# Editing a minibinder against a Vibrio CENP-V/GFA domain-containing protein

The starting design is a 70-residue minibinder with two helices joined by a long loop. It rests mainly by its first helix and loop on the target, a CENP-V/GFA domain-containing protein from Vibrio, or possibly one domain of it. All structures and outcomes here are computed, and none is measured.

Target sequence: MVLGSCNCKAVQFRVTGDFKRIVNCHCKLCRKMNGAALSTYVAVLKTDFKLITGDLCFFDVTENARKHFCGKCGTPIFNSNPKYAGLNILHLGSLDMESLVDIKPDANIYAESKVSWLDSLSGLPTFEKAMG

Starting design: NEELRELLEEFQRRMEEALREAFRRARAAGRPPGVPSPHGEDSFEGFSPEDAAVLSRLAEIIAELRRRLQ

Predicted structure:
Amino acid sequence: MVLGSCNCKAVQFRVTGDFKRIVNCHCKLCRKMNGAALSTYVAVLKTDFKLITGDLCFFDVTENARKHFCGKCGTPIFNSNPKYAGLNILHLGSLDMESLVDIKPDANIYAESKVSWLDSLSGLPTFEKAMG
Amino acid sequence: NEELRELLEEFQRRMEEALREAFRRARAAGRPPGVPSPHGEDSFEGFSPEDAAVLSRLAEIIAELRRRLQ
Repeated sequence: MVLGSCNCKAVQFRVTGDFKRIVNCHCKLCRKMNGAALSTYVAVLKTDFKLITGDLCFFDVTENARKHFCGKCGTPIFNSNPKYAGLNILHLGSLDMESLVDIKPDANIYAESKVSWLDSLSGLPTFEKAMG
Repeated sequence: NEELRELLEEFQRRMEEALREAFRRARAAGRPPGVPSPHGEDSFEGFSPEDAAVLSRLAEIIAELRRRLQ
């Protein structure tokens, strides 16, 4: 059992069963909609996902992509696709920290749109906290 | 219409069952299956040809029912 939440904790959920896939999406739509160089998603069966507390708002990004998020703090929780009616595509970051320790992406998708500097991250100056 | 909504719900349940079994079979075969994309591209890569065919047909039926319901 894996727990997740939004930043303000108004939304809390759990996931049972195995994660079906963990991917980095480099597509331009996800980059713009999530405000990030890449987006890490965890695909789970809808029947394995349960909202414990709160309600989600949604926005239809395309006819194939509905983004679900906390209406109070804006934290994105999962995307849904009507063609894959039985899946919730979770944002990795919505999972609680205890669950993230052993979770690793198993693929990159839409890598043709990957921002090239992602290959150079380990070469950057690194600070344990804010730079300063 | 309520009849179309009931039919949509039935096919959504069938899709969930088919996905569960297809992921189980793909994982047992050591093939990482694809995931849906916001671009609307269908990716049944990694599923058996039989599972991919079933998933594709269910997706078409669900899309048609949604279109009729607007």

The binder's first helix lies across target K20, L45, T47 and the stretch from Y84 to L87. Its loop runs past target R21, Y110 and Y84, while its second helix touches target P82 and K83. Each mutant is made from the best design so far and compared with it, and edits carry forward only where stated.

Mutant 1. Q: Binder F23 rests on target K20 and L87, P32 grazes target R21, and P36 meets target Y84 and L87. How does binding shift with F23Y, P32E and P36M? A: Predicted binding hardly shifts. Tyrosine loses the L87 contact, while the other two positions keep their partners, which may explain the tolerance.

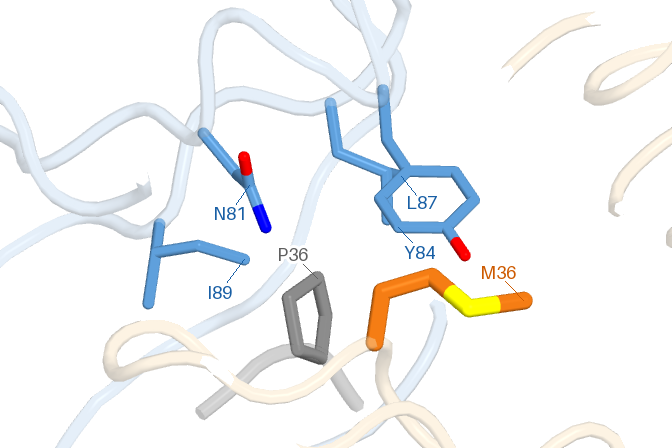
P36M beside target N81, Y84, L87 and I89, with the old side chain gray, the new one orange and target residues blue. In every panel, a dashed line is a polar contact in that particular model; the text counts only contacts that most of the models share.

Mutant 2. Q: Binder M15 leans on target Y84. Does M15Q keep, gain or lose binding? A: It is expected to keep it. Glutamine stays against Y84 and hydrogen bonds to the backbone of target K83, A85 and G86. Those bonds may only repay the cost of taking an amide out of water.

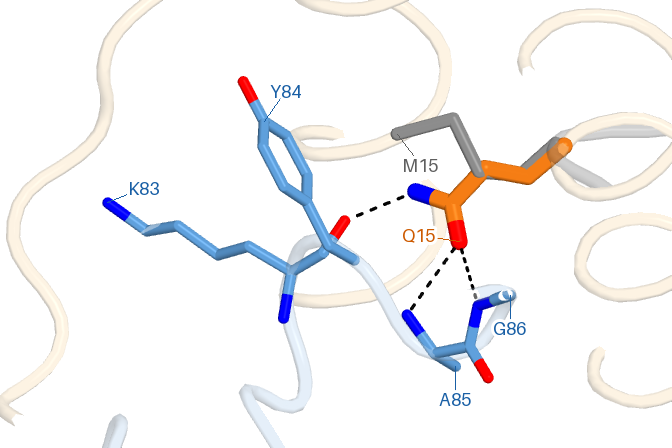
M15Q beside target K83, Y84, A85 and G86.

Mutant 3. Q: Binder S37 touches target Y110, F44 meets target Y84, and I62 brushes target P82 and A85. Could S37T, F44I and I62K boost binding? A: No, predicted binding falls. The mutant cannot be placed reliably on the target, and no single edit can be blamed.

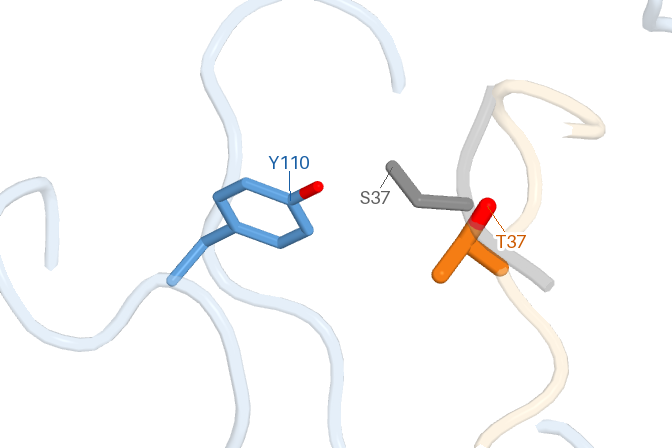
S37T beside target Y110.

Mutant 4. Q: Binder A59, in the second helix, touches target K83. Which way does A59Q move binding? A: The prediction stays about level. Glutamine still meets K83. Binder R27 gains a salt bridge to target D18 while binder E41 loses its hydrogen bond to target Y110, perhaps an even trade.

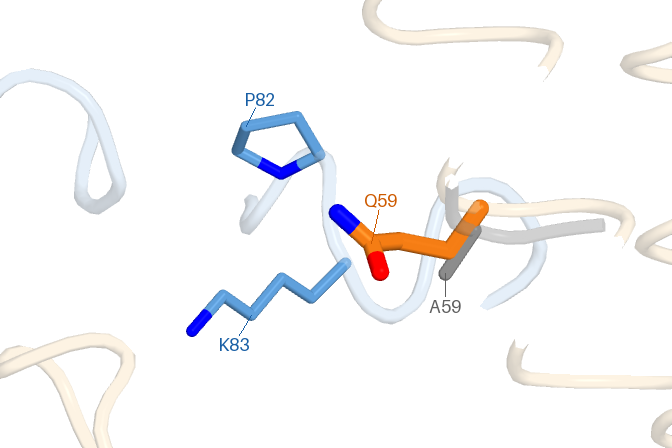
A59Q beside target P82 and K83.

Mutant 5. Q: The backbone of binder P33 hydrogen bonds to target R21. Is binding kept, gained or lost with P33W? A: A loss is predicted. No dependable bound structure emerges, but proline's rigid ring may help hold the loop in position for that bond.

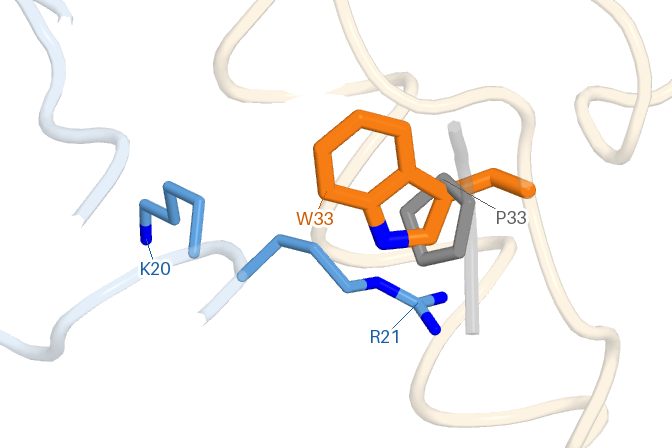
P33W beside target K20 and R21.

Mutant 6. Q: Binder Q12 touches target A85, P33 bonds to target R21, and P36 rests on target Y84 and L87. Could Q12N, P33E and P36W strengthen binding? A: No, it is expected to weaken. The placement is uncertain. Removing two prolines may loosen the loop, though the three effects cannot be separated.

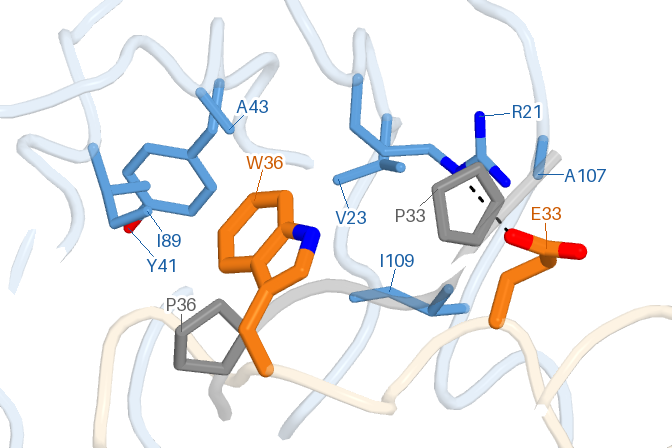
P36W and P33E among target R21, V23, Y41, A43 and I89.

Mutant 7. Q: Binder F23 lies against target K20 and L87. How does F23R shift binding? A: It shifts downward in the prediction, with no trustworthy picture of the contacts. Tyrosine was tolerated in mutant 1, so this spot may prefer an aromatic ring to a positive charge beside the target's lysine.

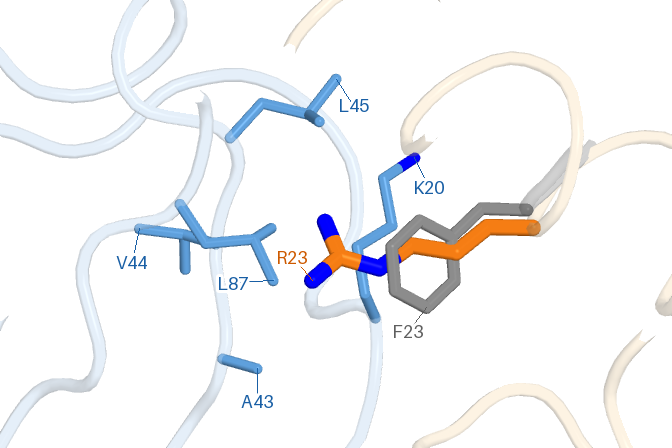
F23R laid onto the earlier design's pose, near target K20, L45 and L87.

Mutant 8. Q: Binder Q12 touches target A85, R20 meets target L45 and bonds to target T47, and H39 rests on target C27, L29 and Y110. Do Q12W, R20I and H39Q keep, gain or lose binding? A: They are predicted to lose binding. Isoleucine cannot make arginine's side-chain hydrogen bond, but with three edits and an unreliable structure, the cause stays open.

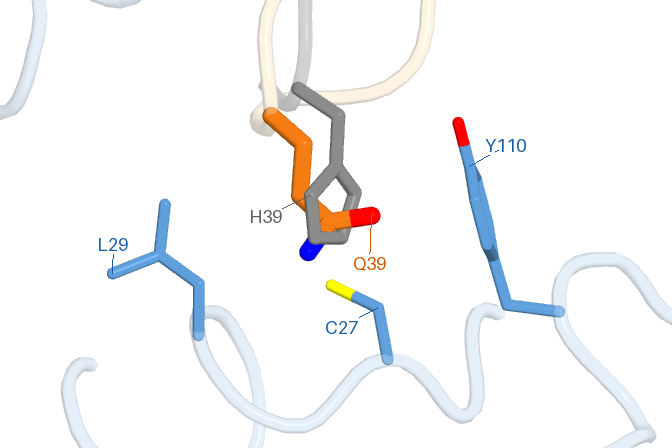
H39Q beside target C27, L29 and Y110.

Mutant 9. Q: Binder E16 sits against target G86. Could E16K improve binding? A: No, computed binding drops. The bound arrangement is unclear, though reversing the charge near target K46 could introduce repulsion.

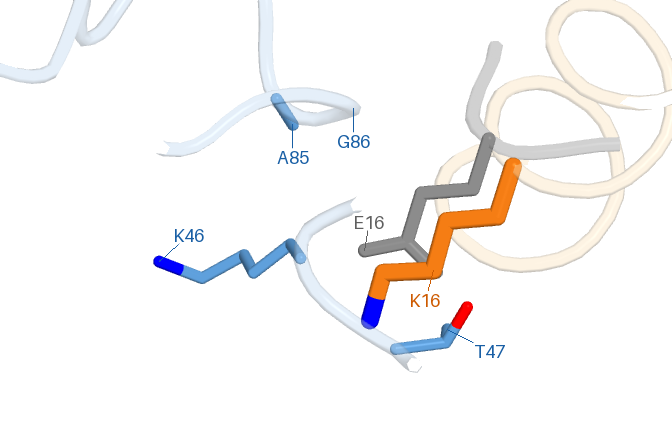
E16K beside target K46, T47, A85 and G86.

Mutant 10. Q: Binder E16 touches target G86, R20 contacts target L45 and T47, and P32 skims target R21. Where do E16Y, R20F and P32D take binding? A: Predicted binding goes down. Two neighboring aromatic rings may suit the polar patch around T47 poorly, but no reliable structure confirms this, and P32D could contribute.

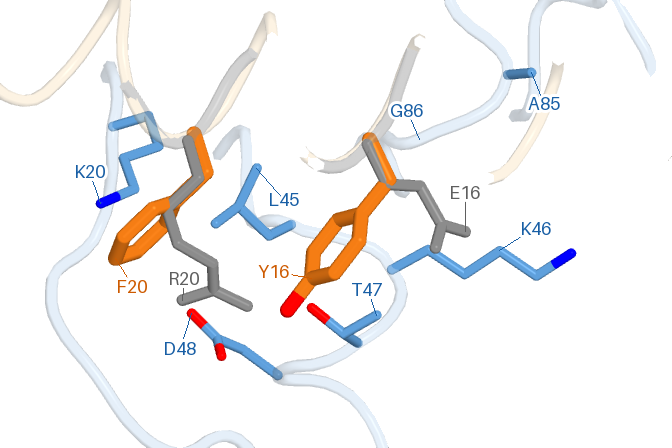
E16Y and R20F laid onto the earlier design's pose, near target L45, K46, T47 and G86.

Mutant 11. Q: Binder R27 hydrogen bonds to the backbone of target F19. Does R27P keep, gain or lose binding? A: It is expected to lose binding, and its contacts are unresolved. Proline cannot donate that bond and probably distorts the end of the first helix.

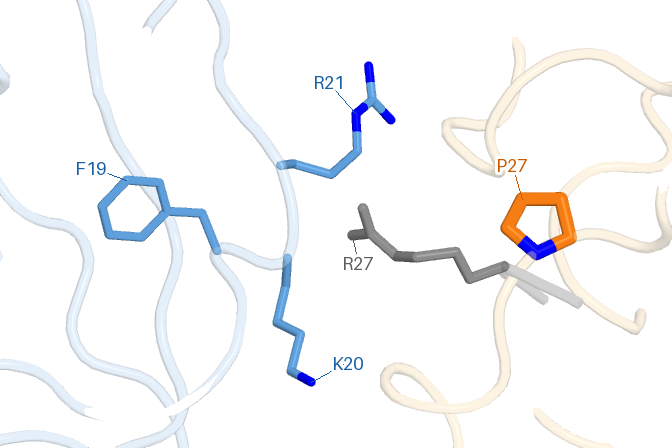
R27P laid onto the earlier design's pose, near target F19, K20 and R21.

Mutant 12. Q: Binder G34, in the loop, only brushes target R21. Could G34S boost binding? A: Yes, predicted binding rises, and the edit carries forward. Serine lightly touches target Y84. Binder M15 and L19 gain contacts with target A85 and Y84 respectively, and binder R27 forms a salt bridge to target D18. Replacing flexible glycine may steady the loop and help the helix settle.

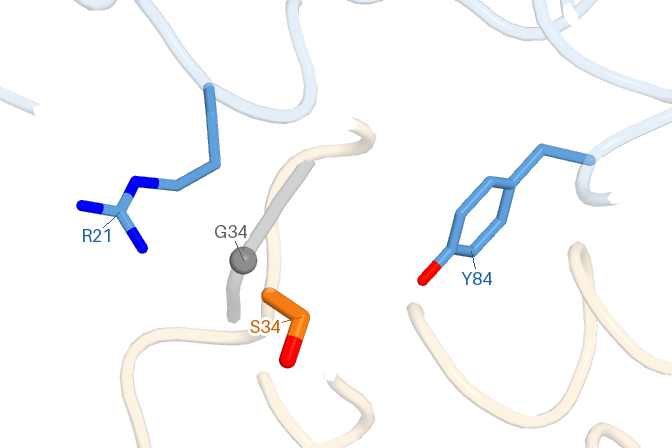
G34S beside target R21 and Y84.

Mutant 13. Q: Binder Q12 rests on target A85. How does binding shift with Q12E? A: It shifts upward in the prediction, so Q12E joins G34S. Glutamate keeps the A85 contact. One turn along, binder E16 trades a salt bridge with target K46 for packing against it and hydrogen bonds to target T47's backbone and side chain. That seating may explain the gain, although binder D42 loses its salt bridge to target K83.

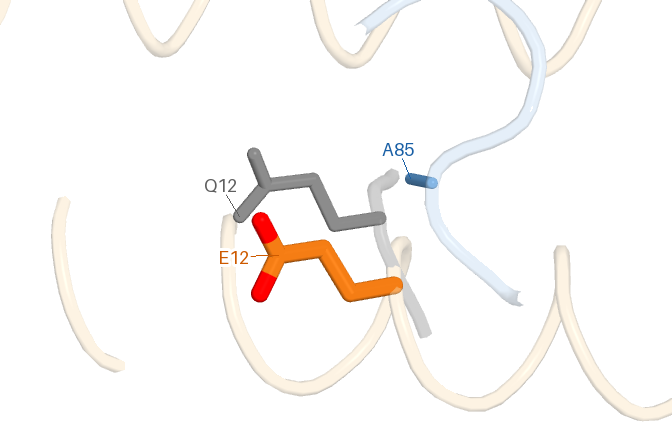
Q12E beside target A85.

Mutant 14. Q: Binder E16 now touches target L45, K46, T47 and G86 and hydrogen bonds to T47. Is binding kept, gained or lost with E16P? A: A large loss is predicted. Proline still touches T47 and G86 but makes no hydrogen bonds to them, and it probably strains the middle of the helix too.

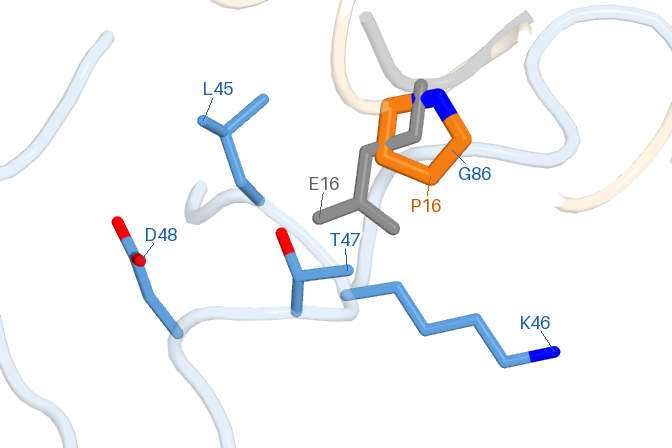
E16P beside target L45, K46, T47 and G86.

Mutant 15. Q: Binder E10 has no lasting target contact, P32 grazes target R21, and H39 lies on target C27 and Y110. Could E10I, P32L and H39G strengthen binding? A: Yes, predicted binding rises greatly, and all three carry forward. Isoleucine finds no steady partner, leucine settles against R21, and glycine only skims target C27, L29 and C30. Binder P38 gains contacts with target C30 and Y41, although binder L19 and P36 leave target L87. Losing histidine's bulk may let the loop reseat, but no edit can be credited alone.

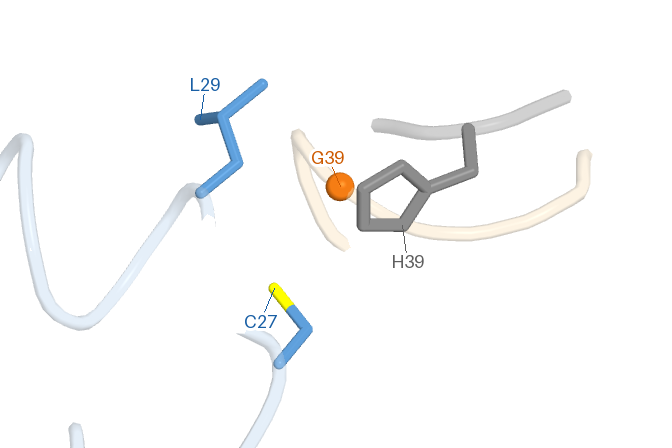
H39G beside target C27 and L29, with the old binder laid onto the new pose.

Mutant 16. Q: Binder E16 bonds to target T47, S37 touches target Y110, and G39 skims target C27, L29 and C30. How do E16V, S37A and G39S shift binding? A: Computed binding shifts downward. The new alanine and serine both touch Y110, while valine meets target L45, T47 and G86 without hydrogen bonding. The missing bonds are a plausible cause, though the loop edits may share the blame.

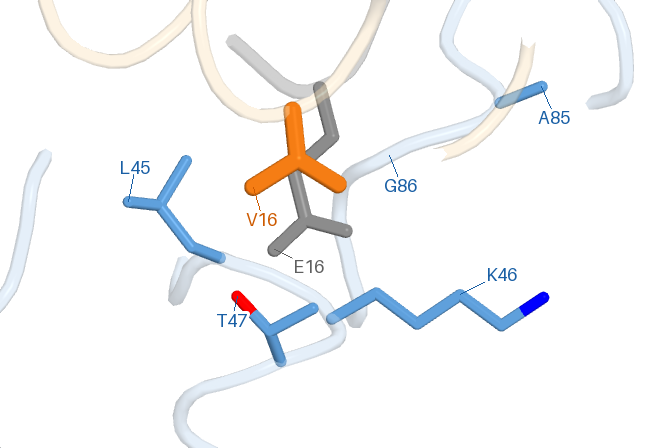
E16V beside target L45, K46, T47 and G86.

Mutant 17. Q: Binder E16 spans target L45, K46 and G86 while bonding to target T47. Does E16D keep, gain or lose binding? A: It is expected to lose binding. Aspartate keeps the charge and a hydrogen bond to T47's side chain, but loses the backbone bond and the other neighbors. Being one carbon shorter, it probably lacks the reach.

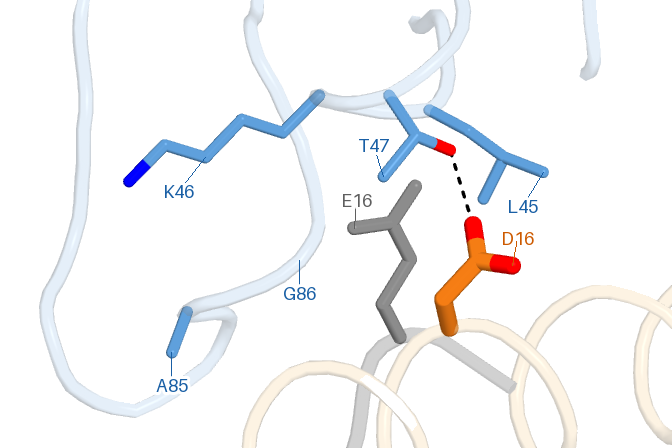
E16D beside target L45, K46, T47 and G86.

Mutant 18. Q: Binder R20 leans on target L45. Could R20W boost binding? A: No, predicted binding declines. Tryptophan still meets L45, but binder E16 loses its bond to target T47's side chain and gains one to target K46's backbone. The bulky ring may disturb its neighbor's fit.

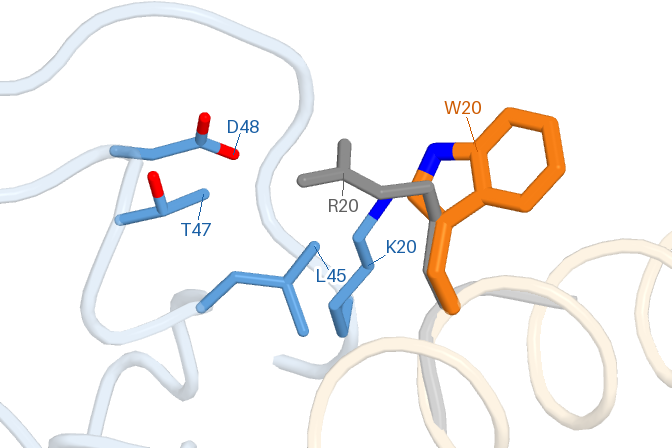
R20W beside target K20, L45, T47 and D48.

The best design overall is mutant 15, which carries E10I, Q12E, P32L, G34S and H39G. It is predicted to bind far better than the start, and its interface is modelled with confidence.

Final design: NEELRELLEIFERRMEEALREAFRRARAAGRLPSVPSPGGEDSFEGFSPEDAAVLSRLAEIIAELRRRLQ

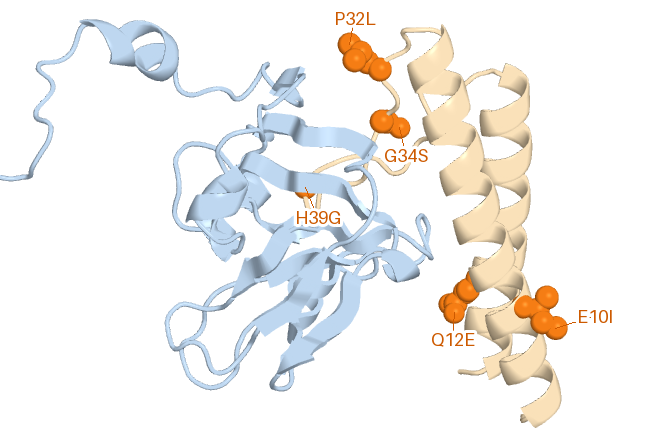
The whole final complex, with the target pale blue, the binder pale orange and side chains that differ from the start as orange spheres.

On the binder's first helix, the predictions favor glutamate at 16, long enough to hydrogen bond to both the backbone and side chain of target T47. They also prefer glutamate to glutamine at 12, beside target A85. Binder M15 and L19 cover target Y84 to G86, with glutamine tolerated at 15. An aromatic ring at 23 suits target K20, R21 and L87, and arginines at 20 and 27 meet target L45 and the backbone of target F19 respectively.

In the loop, the favored design places binder L32, P33 and V35 around target R21. Binder S34 ends up hydrogen bonded to target Y84, which binder P36 and F44 also contact. Binder P38 rests on target C30 and Y41 with glycine next to it at 39, although that glycine is favored only as a set with binder I10 and L32.

The predictions argue against proline at 16 or 27, a shorter, hydrophobic or positive side chain at 16, a bulky hydrophobic one at 20, arginine at 23, and giving up the proline at 33.